# Nanobody mutations at the surface of molybdopterin converting factor subunit 1

The target is molybdopterin converting factor subunit 1 from Alteromonas, and the binder is a nanobody.

Target sequence: MQVSVQFFAQLREQLGCQRVRIEVTDPASMKDVKDALARHFPDQADVFDSPLLMACNQQLVDGSHQVNASDELALFPPVTGG

Starting nanobody: EVQLVESGGGQVETGGSLRLSCQASGSIEHLIFMAWFRQRPGKEREFVATIMIKNGRLTYGSSVKGRFTISRDNAKSTVYLQMNSLKPEDTAVYYCYALDEDSASWGQGTQVTVSS

Predicted starting complex, target first:
């Protein structure tokens, strides 16, 4: 299935795009989406190894959250410097 | 970039209550969300509560759900964290976080200490 992911703030600027559509295998978690993003942006894969804030349908979620193709997904800059 | 100032921290007995405030330097109506995080001694910073600004949706960390309440006052550009039934494990520095489309901002943190 394809999912749409929006990027905000410094993350958007670092990746050079505001939104991407990527393919993930159904069923998928937010962690699976983050792993797919790391493959899609190989030059910035380290960004996705960091703790990121993640949202699904305008609600913060963790990596175990299950994702549907119609969901609006978003990533935000890291919570901590480490 | 919005600037954030936390207040309301202090020392309180187990079972007590505190209310934290986070005042933003300007209107919060353009923000995506505001949130509270905390850093307990020797731990990484962890999520406590968030409010999505446009729709008012609230999310809480599992360890604080039912005891803490996040709220906002747009006229005062302020977000609050009401902390009830406090436990020693709630001892931490509490940080305010604000996100808009262009930047993420942290406050300086306010210490909360819960004595047994």
């Amino acid at each position: 299935m394809q999912v749409s992911v929006q990027f905000f703030a410094q993350l958007r600027e670092q990746l050079g795009c505001q939104r991407v559509r990527i393919e993930v295998t159904d069923p998928a978690s937010m962690k699976d989406v983050k792993d797919a993003l790391a493959r899609h942006f190989p030059d910035q894969a380290d960004v996705f190894d960091s703790p990121l804030l993640m949202a699904c349908n305008q609600q913060l979620v963790d990596g175990s959250h299950q994702v549907n193709a119609s969901d609006e997904l978003a990533l935000f800059p890291p919570v901590t410097g480490g | 970039e919005v600037q954030l100032v936390e207040s309301g921290g202090g020392q309180v007995e187990t079972g007590g209550s505190l209310r934290l405030s986070c005042q933003a330097s300007g209107s919060i109506e353009h923000l995506i969300f505001m949130a509270w995080f905390r850093q307990r001694p020797g731990k990484e910073r962890e999520f406590v509560a968030t409010i999505m600004i446009k729709n008012g949706r609230l999310t809480y960390g599992s360890s604080v759900k039912g005891r803490f309440t996040i709220s906002r006052d747009n006229a005062k550009s302020t977000v609050y964290l009401q902390m009830n039934s406090l436990k020693p494990e709630d001892t931490a520095v509490y940080y305010c976080y604000a996100l808009d489309e262009d930047s993420a901002s942290w406050g300086q943190g306010t210490q909360v200490t819960v004595s047994s």

Every structure and every effect on binding described here is a model's prediction, not a laboratory finding. Residues are numbered sequentially along each chain as shown.

## Glu101→Asp

The first mutation, Glu101→Asp in the nanobody's CDR3, is predicted to be tolerated, with no real change from the starting design, which serves as the first reference. Neither the reference nor the mutant is placed on the target with any confidence, so there are no trustworthy contacts to compare at this position. Glu and Asp carry the same negative charge and differ by one methylene group in length. The swap is therefore mild, but without a reliable pose the contacts cannot explain the result. The starting design remains the reference.

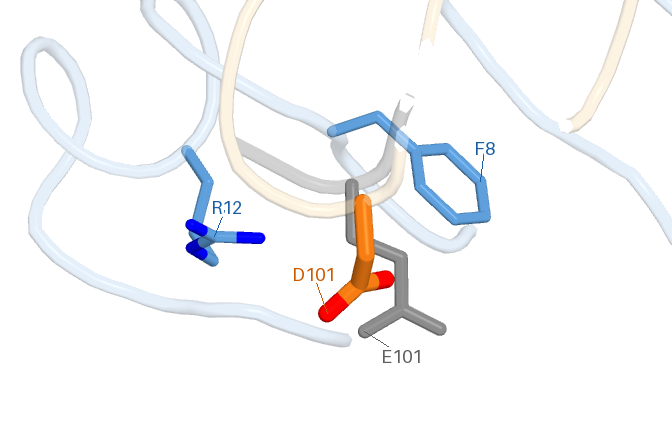
Close-up of Glu101→Asp, with the old side chain in gray, the new one in orange, and target residues Phe8 and Arg12 in blue. Here and below, any dashes link polar atoms that lie close in one sampled model; only those that persist from model to model count as bonds in the text.

## Met52→Phe

In CDR2, Met52→Phe is predicted to be advantageous, and the mutant becomes the reference. With Met52 the model finds no dependable placement. With Phe52 it does, and the new ring lies against the target's Ala55, Gln58, Gln59 and Leu60, a patch formed by the end of a strand and the loop that follows it. Both side chains are nonpolar, so the likely gain is the flat aromatic ring, which can cover the aliphatic parts of several neighbours at once.

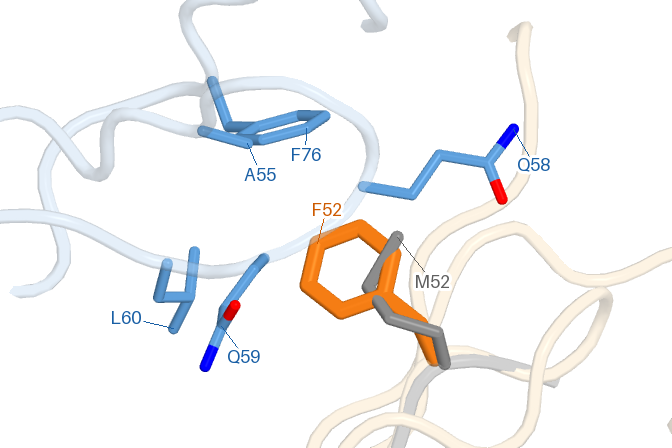
Close-up of Met52→Phe with target residues Ala55, Gln58, Gln59, Leu60 and Phe76.

## Phe52→Asn + Leu99→Tyr

This double mutant, Phe52→Asn in CDR2 with Leu99→Tyr in CDR3, is predicted to be severely damaging, and the reference stays as it was. In the reference, Phe52 covers Ala55, Gln58, Gln59 and Leu60 of the target, while Leu99 sits against the target's Phe76. In the mutant the confident placement is gone, and both sets of contacts go with it. Asn is small and polar, a poor substitute for a ring on a partly nonpolar patch, and Tyr brings a hydroxyl and more bulk to the Phe76 contact. Because the two mutations come together, the loss cannot be assigned to either one.

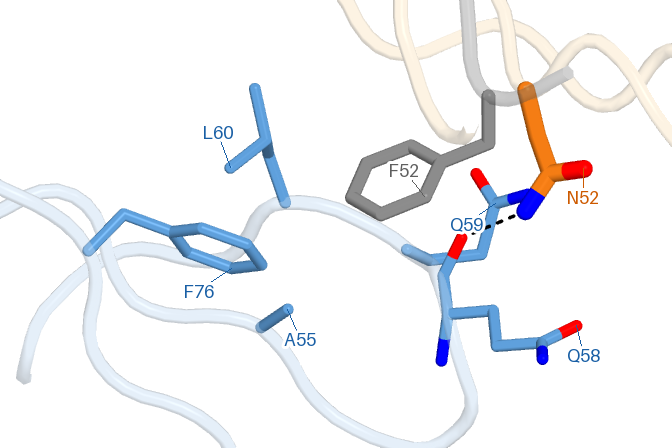
Close-up of Phe52→Asn with target residues Ala55, Gln58, Gln59, Leu60 and Phe76.

## Glu101→Asp + Ala104→Asp

Two CDR3 mutations, Glu101→Asp and Ala104→Asp, are together predicted to be advantageous, and the double mutant is the new reference. In the old reference, Glu101 touches the target's Phe8 and makes backbone hydrogen bonds to Ala9 and Arg12. Asp101 keeps all of these and adds a salt bridge with Arg12. At position 104, Ala has only slight contact with Ala9 and Gln10, whereas Asp forms a hydrogen bond with Gln10. Added acidic chemistry beside a basic arginine and a polar glutamine is a plausible reason for the gain, though the share of each mutation is unknown. The earlier test of Glu101→Asp alone does not settle it, since that design had no reliable pose.

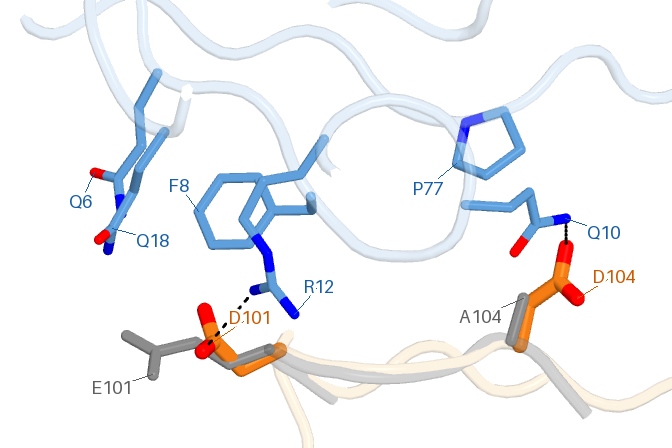
Close-up of Glu101→Asp and Ala104→Asp with target residues Gln6, Phe8, Gln10, Arg12, Gln18 and Pro77.

## Phe52→Thr + Leu99→Arg

Phe52→Thr combined with Leu99→Arg is predicted to be severely damaging, so the reference does not change. Before the mutations, Phe52 covers the Ala55 and Gln58 to Leu60 patch, and Leu99 rests on Phe76 of the target. Afterwards no confident placement remains. Thr is much smaller than Phe and has no ring, while Arg puts a positive charge where a nonpolar side chain met an aromatic one. Either change could plausibly hurt, and the pair does not show which matters more.

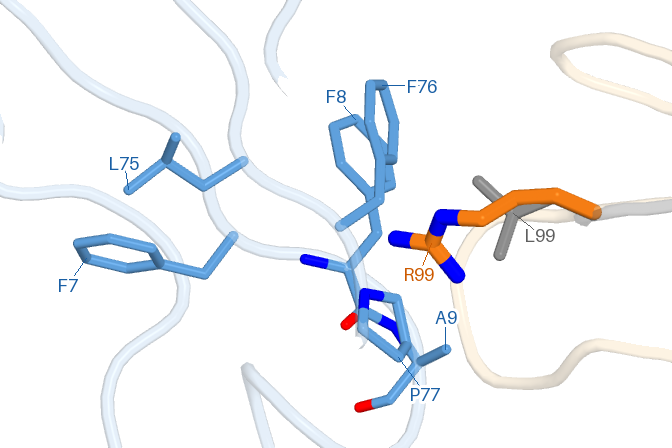
Close-up of Leu99→Arg, laid onto the earlier design's pose, with target residues Phe7, Phe8, Ala9, Leu75, Phe76 and Pro77.

## Arg57→Asn

On its own, Arg57→Asn in CDR2 is predicted to be advantageous, and the mutant is carried forward as the reference. The nanobody's Arg57 side chain hydrogen-bonds to the backbone of the target's own Asn57. The replacement Asn57 side chain bonds instead to the backbone of the neighbouring target residue, Gln58. Nearby, the nanobody's Thr59 gains a hydrogen bond with the target's Gln59. A shorter, uncharged amide can still bond to a loop backbone, and the smaller side chain may let the surrounding residues settle closer, though that last point is only an inference.

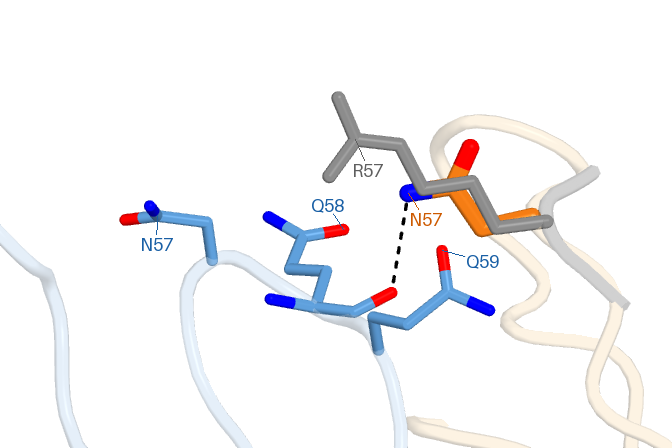
Close-up of Arg57→Asn with target residues Asn57, Gln58 and Gln59.

## Lys54→Glu + Asn55→Lys + Leu58→Ile

This CDR2 triple mutant, Lys54→Glu with Asn55→Lys and Leu58→Ile, is predicted to be advantageous and becomes the reference. Lys54 has only marginal contact with the target's Gln58, while Glu54 hydrogen-bonds to it. Position 55 lies against Gln58 both as Asn and as Lys, and position 58 keeps its backbone hydrogen bond to the target's Gln59 as Leu or Ile. The nanobody's Asn57 also gains a bond to the backbone of the target's Asn57. The clearest direct change is the one at Glu54, whose carboxylate suits a polar amide partner, but the three mutations are not separated here.

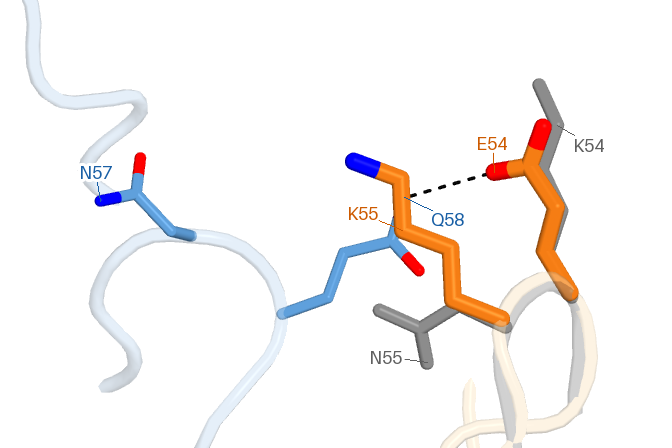
Close-up of Asn55→Lys and Lys54→Glu with target residues Asn57 and Gln58.

## Thr50→Val + Leu99→Val

With Thr50→Val in CDR2 and Leu99→Val in CDR3, the mutant is predicted to be advantageous and replaces the reference. Position 50 touches the target's Leu60 before and after, and position 99 stays against Phe76. Asp101 additionally comes to lie against Arg12. Trading the hydroxyl of Thr for a methyl group makes the side chain facing Leu60 fully nonpolar, which may help. Val99 is smaller than Leu but still nonpolar. The contacts do not show which mutation brings the benefit.

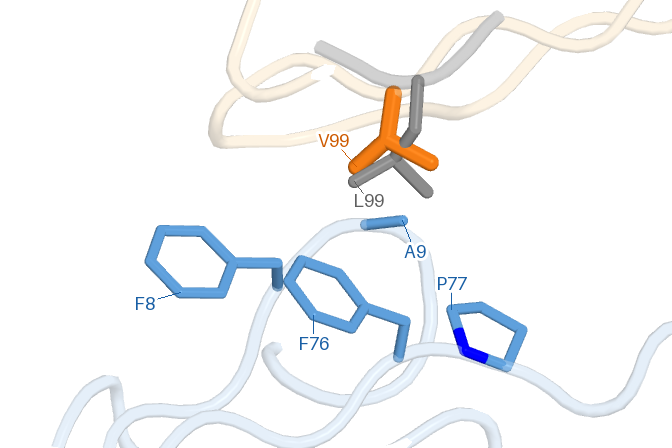
Close-up of Leu99→Val with target residues Phe8, Ala9, Phe76 and Pro77.

## Lys55→Leu

Lys55→Leu, in CDR2, is predicted to be tolerated, about level with the reference, which is kept. Lys55 lies against the target's Gln58. Leu55 does the same and also makes a backbone hydrogen bond to that residue. The positive charge therefore seems dispensable here, perhaps because both side chains offer a similar aliphatic stretch to Gln58.

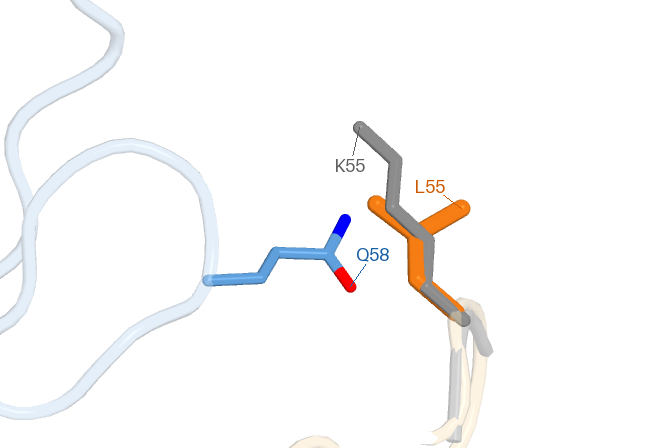
Close-up of Lys55→Leu with target residue Gln58.

## Val99→Ile + Ser103→Leu

Two CDR3 mutations, Val99→Ile and Ser103→Leu, make a mutant predicted to be neutral overall, and the reference stands. Val99 rests on the target's Phe76, and Ile99 reaches Ala9 as well. Position 103 grazes Ala9 whether it is Ser or Leu. Val and Ile share the same nonpolar character, so a small effect at 99 is unsurprising. Residue 103 appears to sit at the edge of the contact, where its side chain has little to act on.

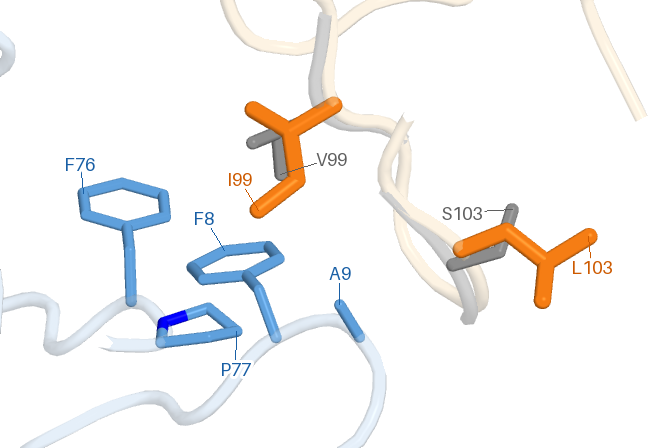
Close-up of Val99→Ile and Ser103→Leu with target residues Phe8, Ala9, Phe76 and Pro77.

## Thr59→Ser + Ser103→Leu

Pairing Thr59→Ser in CDR2 with Ser103→Leu in CDR3 is predicted to be damaging, and the reference is unchanged. Thr59 hydrogen-bonds to the target's Gln59. Ser59 loses that bond and only skims Gln59 and Leu60. Position 103 again has just a slight contact with Ala9. Since Ser103→Leu also appears in the preceding, neutral mutant, suspicion falls on Thr59→Ser, though no mutant tests it alone. Ser keeps the hydroxyl but lacks the methyl group of Thr, which may help hold the side chain in place.

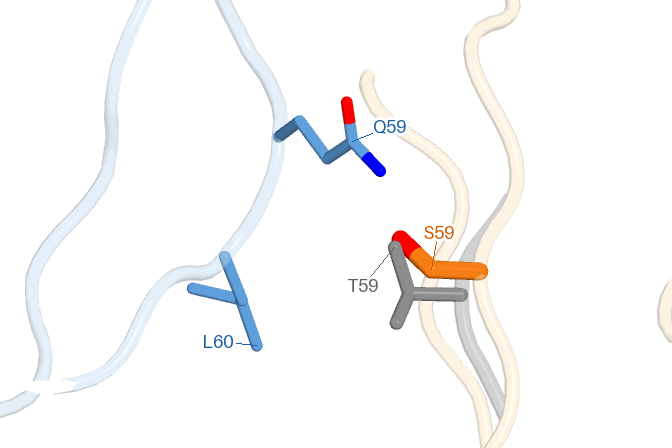
Close-up of Thr59→Ser with target residues Gln59 and Leu60.

## Glu54→Asp

Glu54→Asp in CDR2 is predicted to be tolerated, with no meaningful shift from the reference, which remains in place. Both side chains hydrogen-bond to the target's Gln58. They share a carboxylate, so the shorter Asp apparently still reaches its partner.

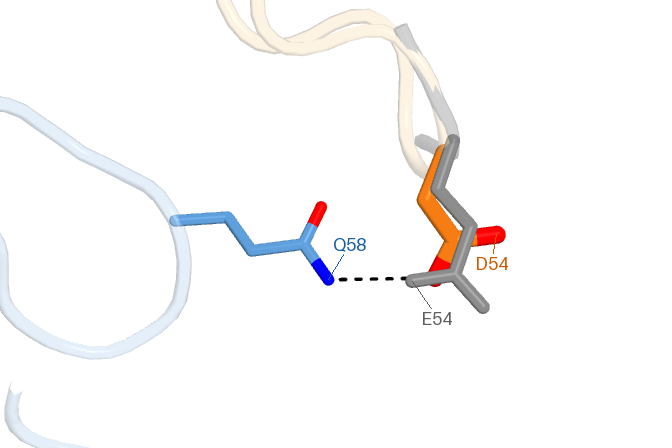
Close-up of Glu54→Asp with target residue Gln58.

## Phe33→Leu + Lys55→Ser + Asp100→Ser

The triple mutant joins Phe33→Leu in CDR1, Lys55→Ser in CDR2 and Asp100→Ser in CDR3. It is predicted to be damaging, and the reference is retained. Both Phe33 and Leu33 lie against the target's Phe76. Ser55 still touches Gln58 and adds hydrogen bonds to it from its backbone and side chain. Position 100 is only lightly in contact with Phe8 and Ala9 in either form, while Asp101 no longer lies against Arg12. Leu33 cannot offer Phe76 an aromatic partner, which may contribute, but the three mutations cannot be told apart.

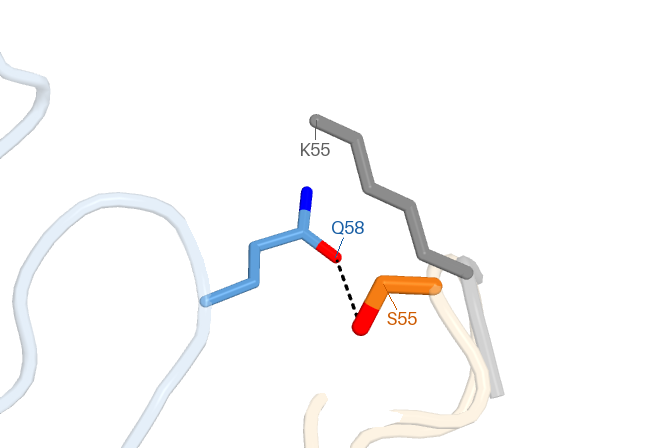
Close-up of Lys55→Ser with target residue Gln58.

## Phe52→Ile + Lys55→Met + Thr59→Val

Three CDR2 mutations, Phe52→Ile, Lys55→Met and Thr59→Val, are together predicted to be severely damaging, so the reference holds. It has Phe52 across Ala55, Gln58, Gln59 and Leu60, Lys55 against Gln58, and Thr59 hydrogen-bonded to Gln59. The mutant has no confident placement. Ile is nonpolar but has no ring, and Val has no hydroxyl with which to bond to Gln59. Both are plausible causes, and neither is isolated.

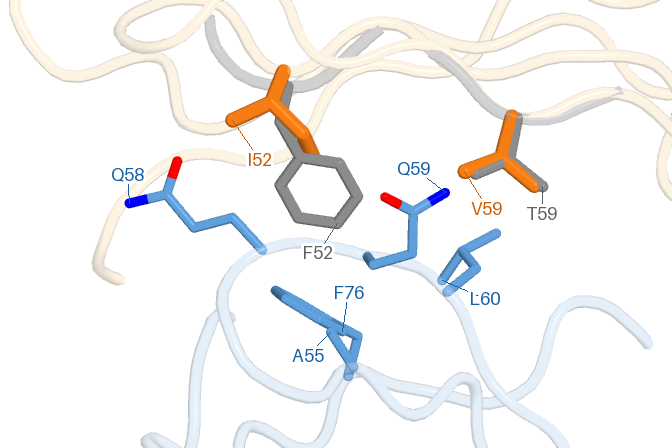
Close-up of Phe52→Ile and Thr59→Val, laid onto the earlier design's pose, with target residues Ala55, Gln58, Gln59, Leu60 and Phe76.

## Phe52→Tyr

Alone, Phe52→Tyr in CDR2 is predicted to be severely damaging, and the reference is kept. Phe52 touches Ala55, Gln58, Gln59 and Leu60 of the target; Tyr52 retains only Gln58. The nanobody's Tyr97 gains a contact with the target's Val79, but this does not make up for the loss. Tyr keeps the ring and adds a hydroxyl, so this partly nonpolar patch probably has no good place for the extra polar group.

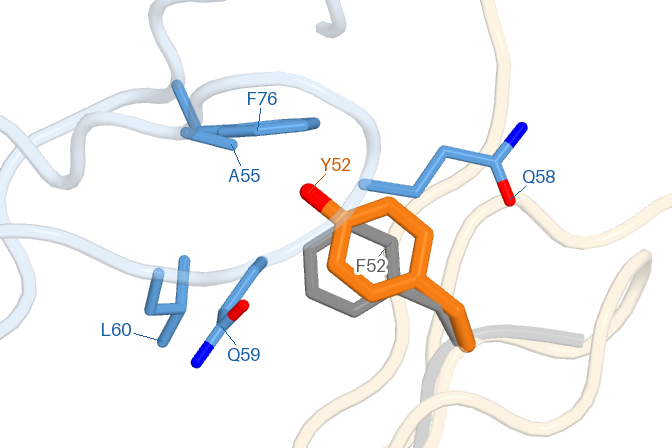
Close-up of Phe52→Tyr with target residues Ala55, Gln58, Gln59, Leu60 and Phe76.

## Phe33→Leu + Lys55→Ser

Phe33→Leu in CDR1 with Lys55→Ser in CDR2 is predicted to be severely damaging, and the reference is not replaced. Leu33 still rests on the target's Phe76, and Ser55 gains backbone and side-chain hydrogen bonds to Gln58, so the listed contacts do not explain the size of the loss. Losing the aromatic ring at 33 or the long side chain at 55 may matter. The pair is harmful without any change at Asp100, but its two members remain unseparated.

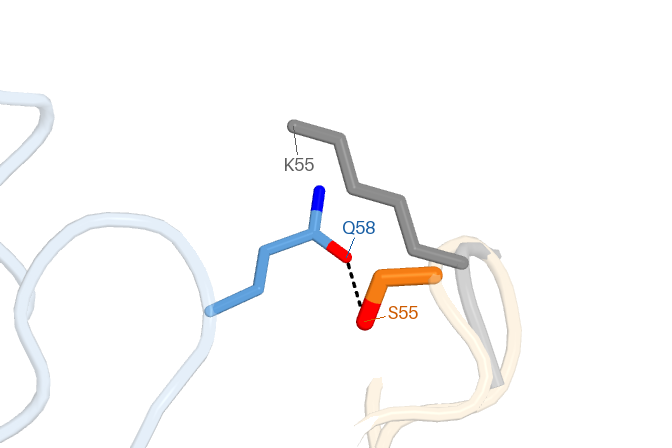
Close-up of Lys55→Ser with target residue Gln58.

## The best design

The best design overall is the Thr50→Val + Leu99→Val mutant, which also carries the mutations kept before it. It is predicted to be far better than the starting nanobody, and its modelled placement is confident.

Final nanobody: EVQLVESGGGQVETGGSLRLSCQASGSIEHLIFMAWFRQRPGKEREFVAVIFIEKGNITYGSSVKGRFTISRDNAKSTVYLQMNSLKPEDTAVYYCYAVDDDSDSWGQGTQVTVSS

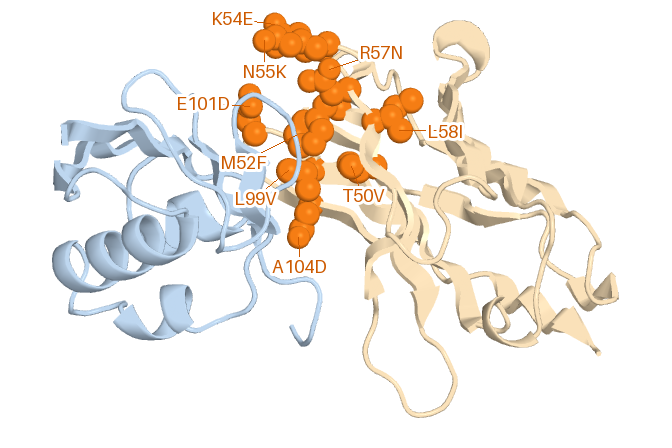
The whole final complex, with the target in pale blue, the nanobody in pale orange, and the side chains that differ from the start as orange spheres.

## What this target wants from a binder

The predictions most clearly favor Phe at position 52, against the target's Ala55, Gln58, Gln59 and Leu60. Met is weaker there, and Tyr alone is severely damaging. Asn, Thr and Ile appear only in failed combinations, which fit the same picture without proving it. A nonpolar ring, free of a hydroxyl, is the safest choice.

The target's Phe76 favors nonpolar neighbours. At position 99, Leu, Val and Ile all appear in well-placed designs, while Tyr and Arg occur only in mutants that also lose Phe52. Keeping Phe at 33 is prudent, since both mutants with Leu there do worse, though always alongside Lys55→Ser. Val50 offers a nonpolar contact to Leu60.

Around the loop from Asn57 to Gln59, small polar or acidic side chains do well. Asn57 of the nanobody is favored over Arg, Glu or Asp at 54 can bond to Gln58, and Thr59 is worth keeping for its bond with Gln59. Position 55 accepts Lys or Leu; Ser there is doubtful.

Near the target's Arg12, acidic residues are the natural match. In the final model Asp101 and Asp102 both form salt bridges with it, and Asp104 lies against Ala9. What to avoid, on these predictions, is any replacement of Phe52, and probably also charge facing Phe76 or the loss of the hydrogen bond at Thr59.